# Side-chain swaps in a nanobody against holo-[acyl-carrier-protein] synthase

The target was holo-[acyl-carrier-protein] synthase from Campylobacterota.

Target sequence: MVGIDITSIERIDRIFRQYGMDFLEHFLSAQEIKILESKNLNVASMAGFWAAKEACSKALGVGIGKDLSFLDIIISYTPKKAPLITLTQHKLEKFHINNLALSISHDGGFAIAIVIASFV

Starting nanobody, numbered sequentially along the chain: DVQLVESGGGLVQPGGSLRLSCAASGFTFSDYDMGWFRQAPGKEREFIGAIDADRNKGYYAVSEKGRFTISRDNSKNTLYLQMNSLRPEDTAVYYCAALRWGRIMGEEENVVYWGQGTLVTVSS

Structure prediction before any mutation:
Amino acid sequence: MVGIDITSIERIDRIFRQYGMDFLEHFLSAQEIKILESKNLNVASMAGFWAAKEACSKALGVGIGKDLSFLDIIISYTPKKAPLITLTQHKLEKFHINNLALSISHDGGFAIAIVIASFV
Amino acid sequence: DVQLVESGGGLVQPGGSLRLSCAASGFTFSDYDMGWFRQAPGKEREFIGAIDADRNKGYYAVSEKGRFTISRDNSKNTLYLQMNSLRPEDTAVYYCAALRWGRIMGEEENVVYWGQGTLVTVSS
């Protein structure tokens, strides 16, 4: 199953200027926020994380909501700076997830993310 | 039949406090993020803040942080807005709103249901 999302960097910038850290805490864990802080709170990276979580929800066929929240979805990086995506253990079991793969790209003022899910 | 009914509006002196309530019916309250908007005379409607459905955590526009507190009681299907240190520029119609879960907060395109509004007047 495949999910894709495209997110405007300018729109994320406007929202972040308006809501500050409350915006980040809405969709990111403290650990994910620390990753962004190491990138000087780069707005393109915020848009990438947003797009990645939206794409994940589409790959699972549910969208963000009661069954799958933003904070159920966990983004991290390998030592070689490749993005990783997973869910909380409870949600991995609920959705019967075997593997999740993520790619993020930025261009032309947009962040694009694709998530591929395989199921047990 | 979906309804959001605000109450608790009225006249209050500068520096005063007021608590608004929003009673919800006709939908599953706990499935929605909930928010408050306001519209001052002659101005565009503006977002005040929201509270998410699952963590009970408030999110506020930067300009309103510190004076306003949003809370919800899912057992009573009720949203609250506590307003402290009120100023004449807080005079507005205040609207309760049900929001699509987990969307970018504060954008009216994410509003699923609107309340009718309650007038708050801050005047000496």

All structures and binding outcomes described here were computed rather than measured.

(1) M105F/G106W rendered the binder stickier toward the target in the prediction. In its CDR3 loop, M105 had rested on target H26, whereas F105 also reached I15, Y19 and F23. Binder G106 had only grazed target Y19, whereas W106 lay against R11, I15 and W50. The rings probably covered this largely hydrophobic patch better, although neither swap could be credited alone. Despite losing the salt bridge from binder E107 to target R11, this mutant became the working design.

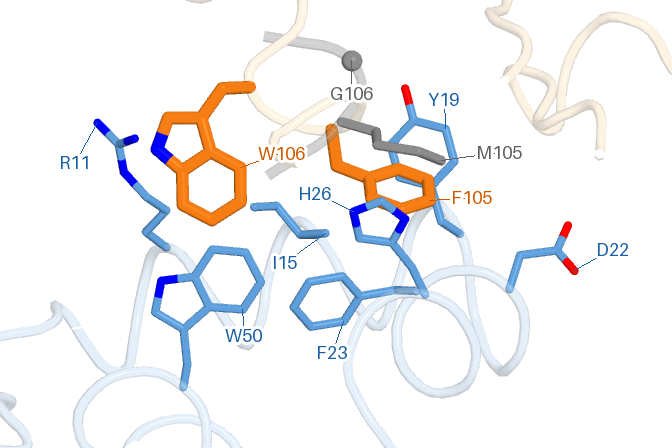
M105F/G106W, with old side chains in gray, new ones in orange, and target R11, I15, Y19, D22, F23, H26 and W50 in blue. Only one of the repeated predictions is pictured each time, with dashes for its possible hydrogen bonds; some don't hold up in repeat predictions, and the text doesn't count them.

(2) Judged against the working design, I104E conferred improved predicted binding. This CDR3 residue exchanged contact with target H26 for contact with W50, but brought a negative charge near target E54, so its own contacts did not readily explain the gain. The benefit may have been indirect: the backbone of binder R103 gained a hydrogen bond to target H26, and binder K57 and A61 settled against target E25 and Y19, respectively, although binder F105 and W106 lost some packing. The swap was carried forward.

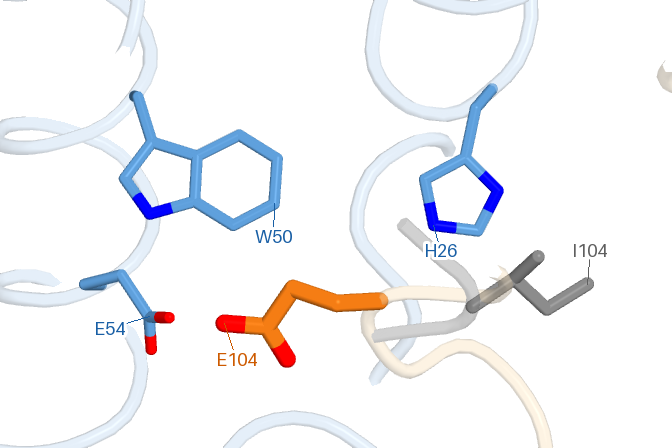
I104E with target H26, W50 and E54.

(3) With D31T, the binder was predicted to hold the target less firmly. D31, in CDR1, had formed a salt bridge with target K66, while the neutral threonine found no lasting partner. Contacts elsewhere also lapsed, including the salt bridge from binder K57 to target D22. A negative charge opposite K66 appeared useful, and D31 was retained.

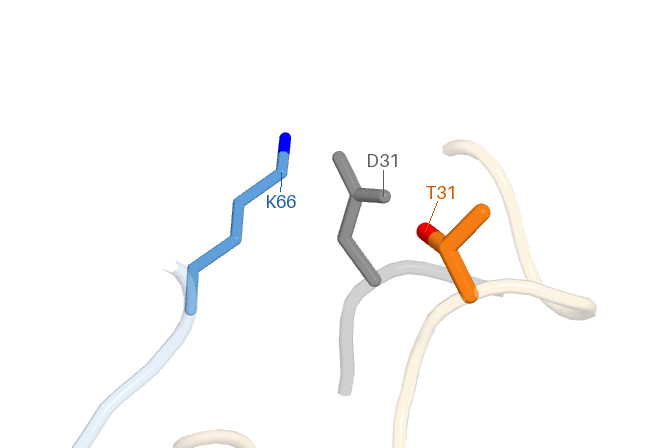
D31T with target K66.

(4) In our computational screen, R103F/F105Y was predicted to weaken binding greatly. In CDR3, R103 had paired with target E54 and leaned on I64, while binder F105 had touched target Y19 and H26. The mutant could not be placed reliably on the target and was set aside. Phenylalanine cannot form a salt bridge, and tyrosine adds a hydroxyl that is costly to bury, so either swap might have been responsible.

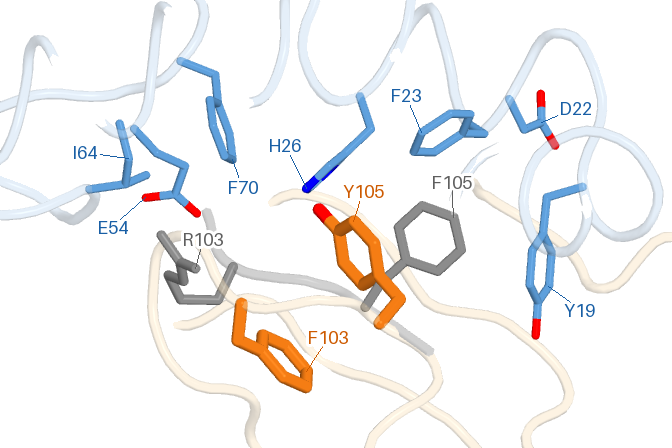
R103F/F105Y, laid onto the earlier design's pose, with target Y19, D22, F23, H26, E54, I64 and F70.

(5) D31E/W106L made the modelled binder far less sticky and was not kept. The CDR1 swap lengthened the acid facing target K66, while the CDR3 swap shrank the side chain covering target I15, Y19, F23 and W50. No dependable binding geometry emerged. Leucine may have been too small for that patch, but this mutant alone could not separate the two effects.

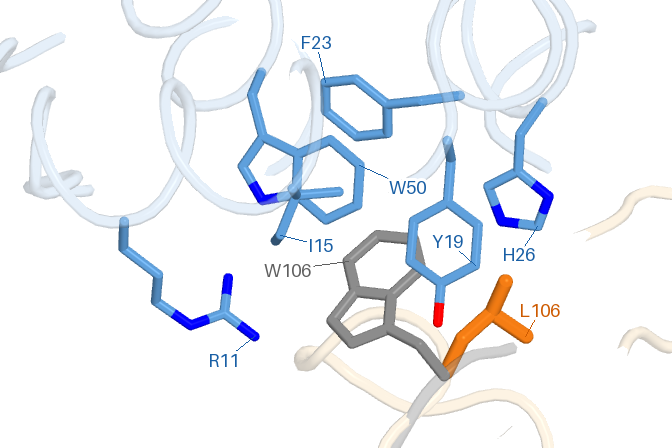
W106L with target R11, I15, Y19, F23, H26 and W50.

(6) Relative to the working design, W106G greatly diminished predicted binding. Glycine removed the CDR3 ring that had spanned target I15, Y19, F23 and W50, and the binder's placement became uncertain. This single swap suggested that the tryptophan was a hydrophobic anchor, though glycine may also have loosened the loop. W106 stayed.

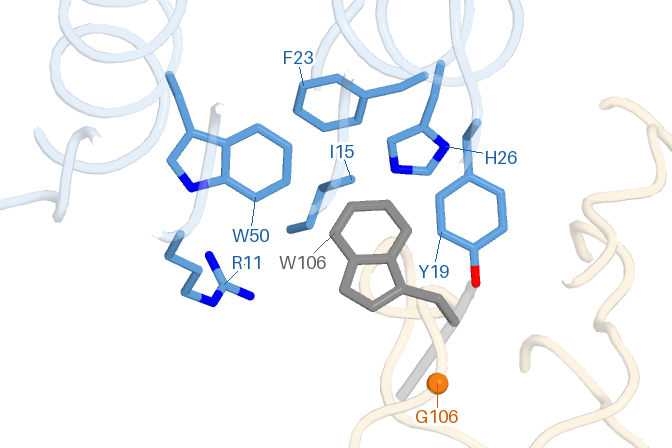
W106G with target R11, I15, Y19, F23, H26 and W50.

(7) With W101E, the binder was expected to hold the target much less firmly. W101, in CDR3, had lain against the target loop at G65 and K66. Although glutamate could in principle pair with that lysine, no convincing complex was obtained. The loop seemed to favor a broad, flat side chain here over another acid, and the tryptophan was kept.

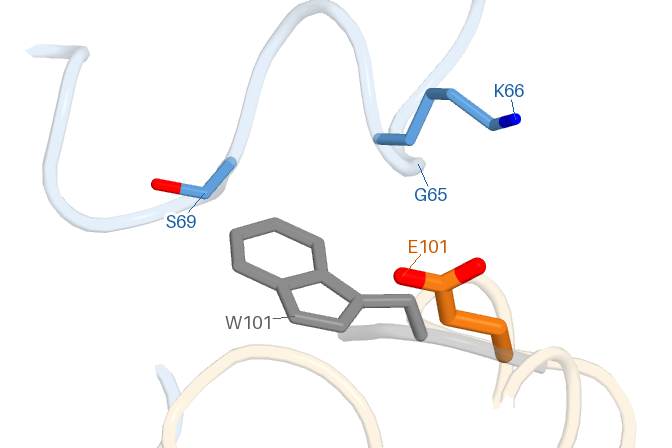
W101E with target G65, K66 and S69.

(8) D31E on its own was predicted to weaken binding and was not adopted. The longer CDR1 acid preserved the salt bridge to target K66 but no longer nestled against it, and binder W106 lost contact with target W50. Together with D31T, this implied that both charge and length mattered. The loss was milder than with D31E/W106L, suggesting that the leucine had added to that mutant's decline.

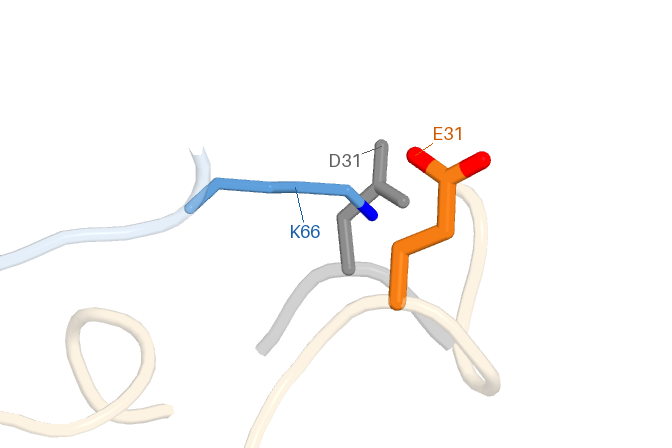
D31E with target K66.

(9) R103L left the binder far less sticky in the calculation, and it was discarded. Leucine might have mimicked the nonpolar contact of this CDR3 arginine with target I64, but it offered nothing to the carboxylate of target E54. The mutant had no well-defined position on the target, so the importance of that pairing was an inference from the earlier contacts.

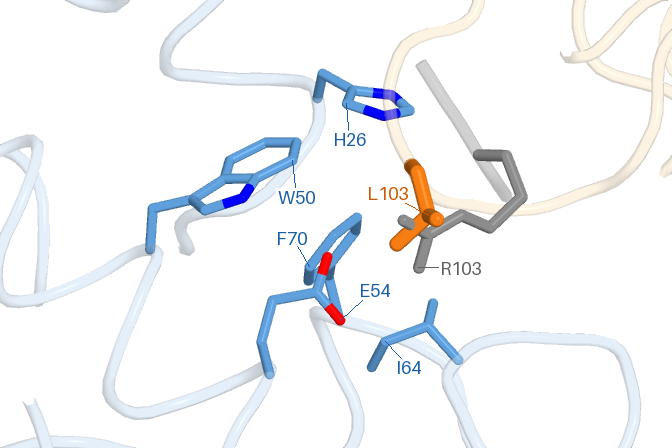
R103L with target H26, W50, E54, I64 and F70.

(10) Compared with the working design, Y59R/F105M conferred much poorer predicted binding. Y59, in CDR2, had rested on target D22 and H26, and F105, in CDR3, on target Y19 and H26. Both swaps replaced rings with flexible chains, which may have undone the packing around that histidine. Without a trustworthy model of the complex or either swap tested alone on this design, the cause remained open. Neither was kept.

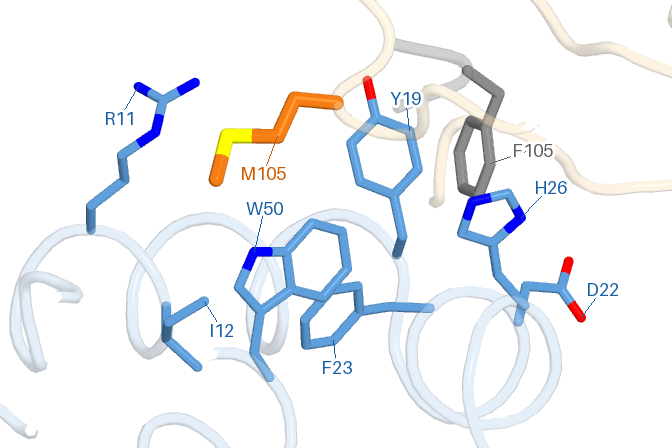
F105M, laid onto the earlier design's pose, with target R11, I12, Y19, D22, F23, H26 and W50.

(11) With E107Q, the binder's computed hold on the target was far weaker. E107, in CDR3, had formed a salt bridge with target R11, and its neutral counterpart gave no reliable bound arrangement. Because the two side chains are similar in size, the charge was the likely difference. The first mutant had improved while losing this bridge, however, so that contact may not be the whole explanation. E107 remained.

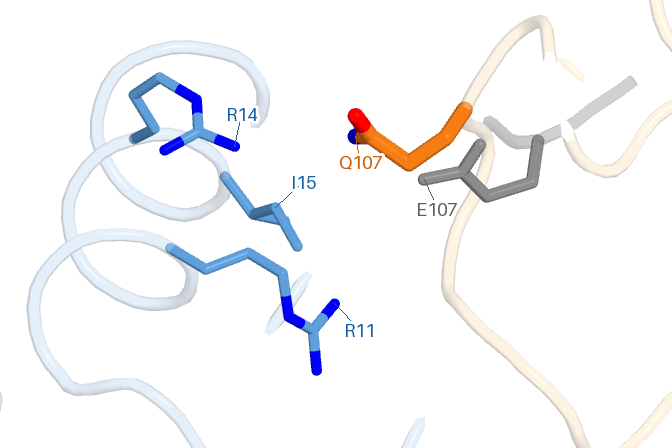
E107Q with target R11, R14 and I15.

(12) In the screen, R55K/G102F was predicted to weaken binding sharply and was dropped. R55, in CDR2, had hydrogen-bonded to the backbone of target E25 and touched L71, while the backbone of G102, in CDR3, had bonded to target H26. Lysine may have lacked the arginine's reach, or phenylalanine may have crowded the loop. The modelled complex was too uncertain to distinguish these possibilities.

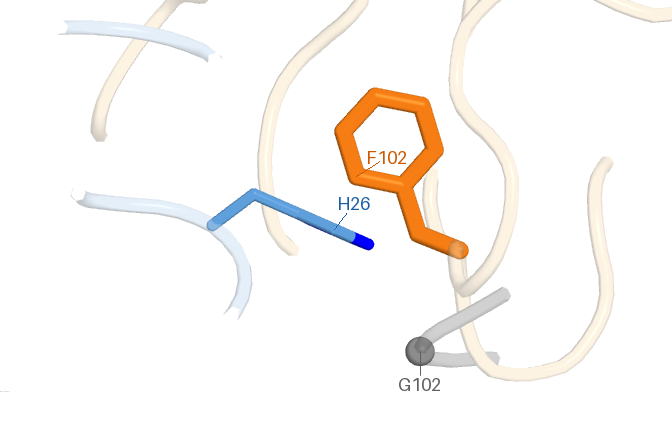
G102F, laid onto the earlier design's pose, with target H26.

(13) W101Y/F105T rendered the binder much less sticky in the prediction. Both swaps reduced aromatic surface in CDR3, where W101 had met target G65 and K66 and binder F105 had met target Y19 and H26. Lost packing was a plausible cause, but the mutant could not be positioned with confidence, and neither swap was isolated. The working design was unchanged.

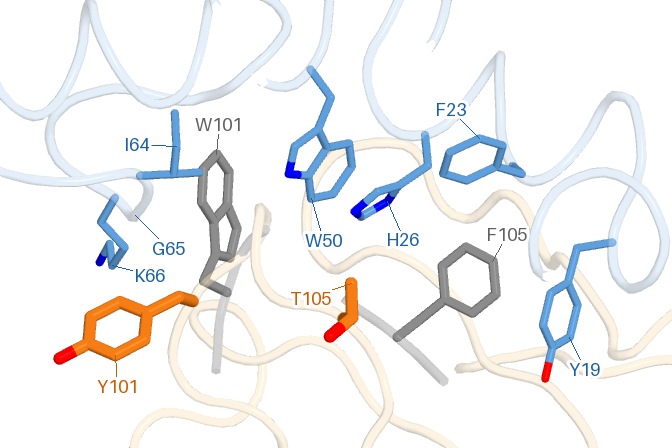
W101Y/F105T, laid onto the earlier design's pose, with target Y19, F23, H26, W50, I64, G65 and K66.

(14) Judged against the working design, Y59F improved predicted binding. Without its hydroxyl, the CDR2 ring kept its contacts with target D22 and H26 and also reached Y19 and F23, presumably because a less polar ring suited this aromatic surface. CDR3 contacts shifted too: binder W106 exchanged target W50 for H26, binder F105 left target Y19, and binder G102 lost its hydrogen bond to target H26. The swap joined the working design.

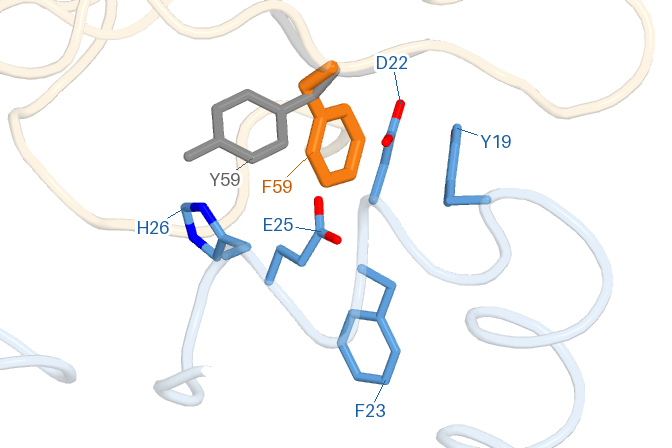
Y59F with target Y19, D22, F23, E25 and H26.

(15) With R103H, the modelled binder held the target less firmly. The CDR3 histidine preserved the backbone bond to target H26 and lay against E54, I64 and F70, but a hydrogen bond replaced the salt bridge to E54. Binder E104 gained a salt bridge to target R11, while binder K57 lost one to target D22. The decline was smaller than leucine had caused in the preceding working design, consistent with E54 favoring a polar partner and especially a charged one. R103 was retained.

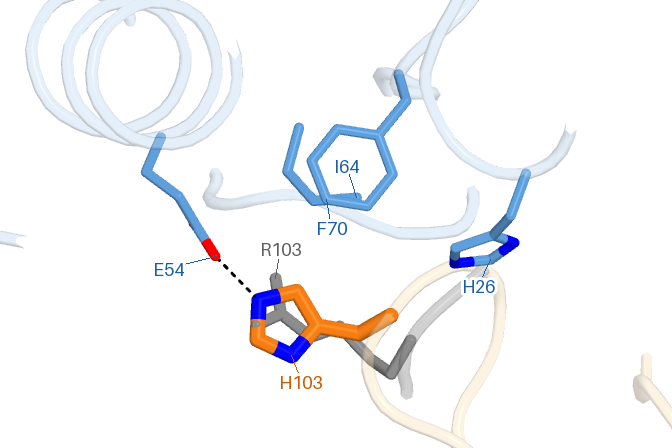
R103H with target H26, E54, I64 and F70.

The best design overall was mutant 14, which carried Y59F/I104E/M105F/G106W. Its predicted binding was far better than that of the starting nanobody, although its interface was modelled with only moderate confidence.

Final sequence: DVQLVESGGGLVQPGGSLRLSCAASGFTFSDYDMGWFRQAPGKEREFIGAIDADRNKGFYAVSEKGRFTISRDNSKNTLYLQMNSLRPEDTAVYYCAALRWGREFWEEENVVYWGQGTLVTVSS

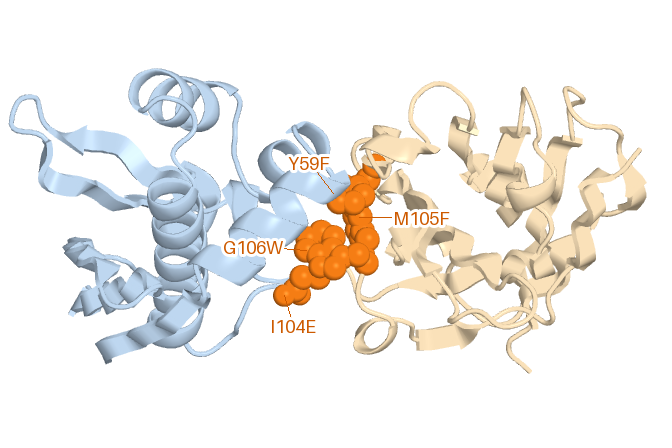
The whole final complex, with the target in pale blue, the binder in pale orange and the side chains of Y59F/I104E/M105F/G106W as orange spheres.

The predictions favored a binder that covered the target's helical surface at I15, Y19, F23 and H26 with aromatic side chains. The clearest evidence was for tryptophan at binder position 106 and phenylalanine at 59, whereas F105 was only ever changed alongside another residue. Binder W101 supplied a further broad ring against the target loop at G65 and K66. Glutamate was preferred to isoleucine at binder position 104, for reasons that remained unclear.

Around these rings, the predictions favored matched charges: binder D31 against target K66, binder R103 against target E54, and binder E107 against target R11. Binder R55, K57 and the framework residues F47, Y60, A61, V62 and K65 engaged target Q18, Y19, D22 and E25, but none was tested individually. The changes to avoid, on this computed evidence, were neutralizing the matched charges, lengthening the acid at position 31, and stripping the large rings from positions 101 and 106.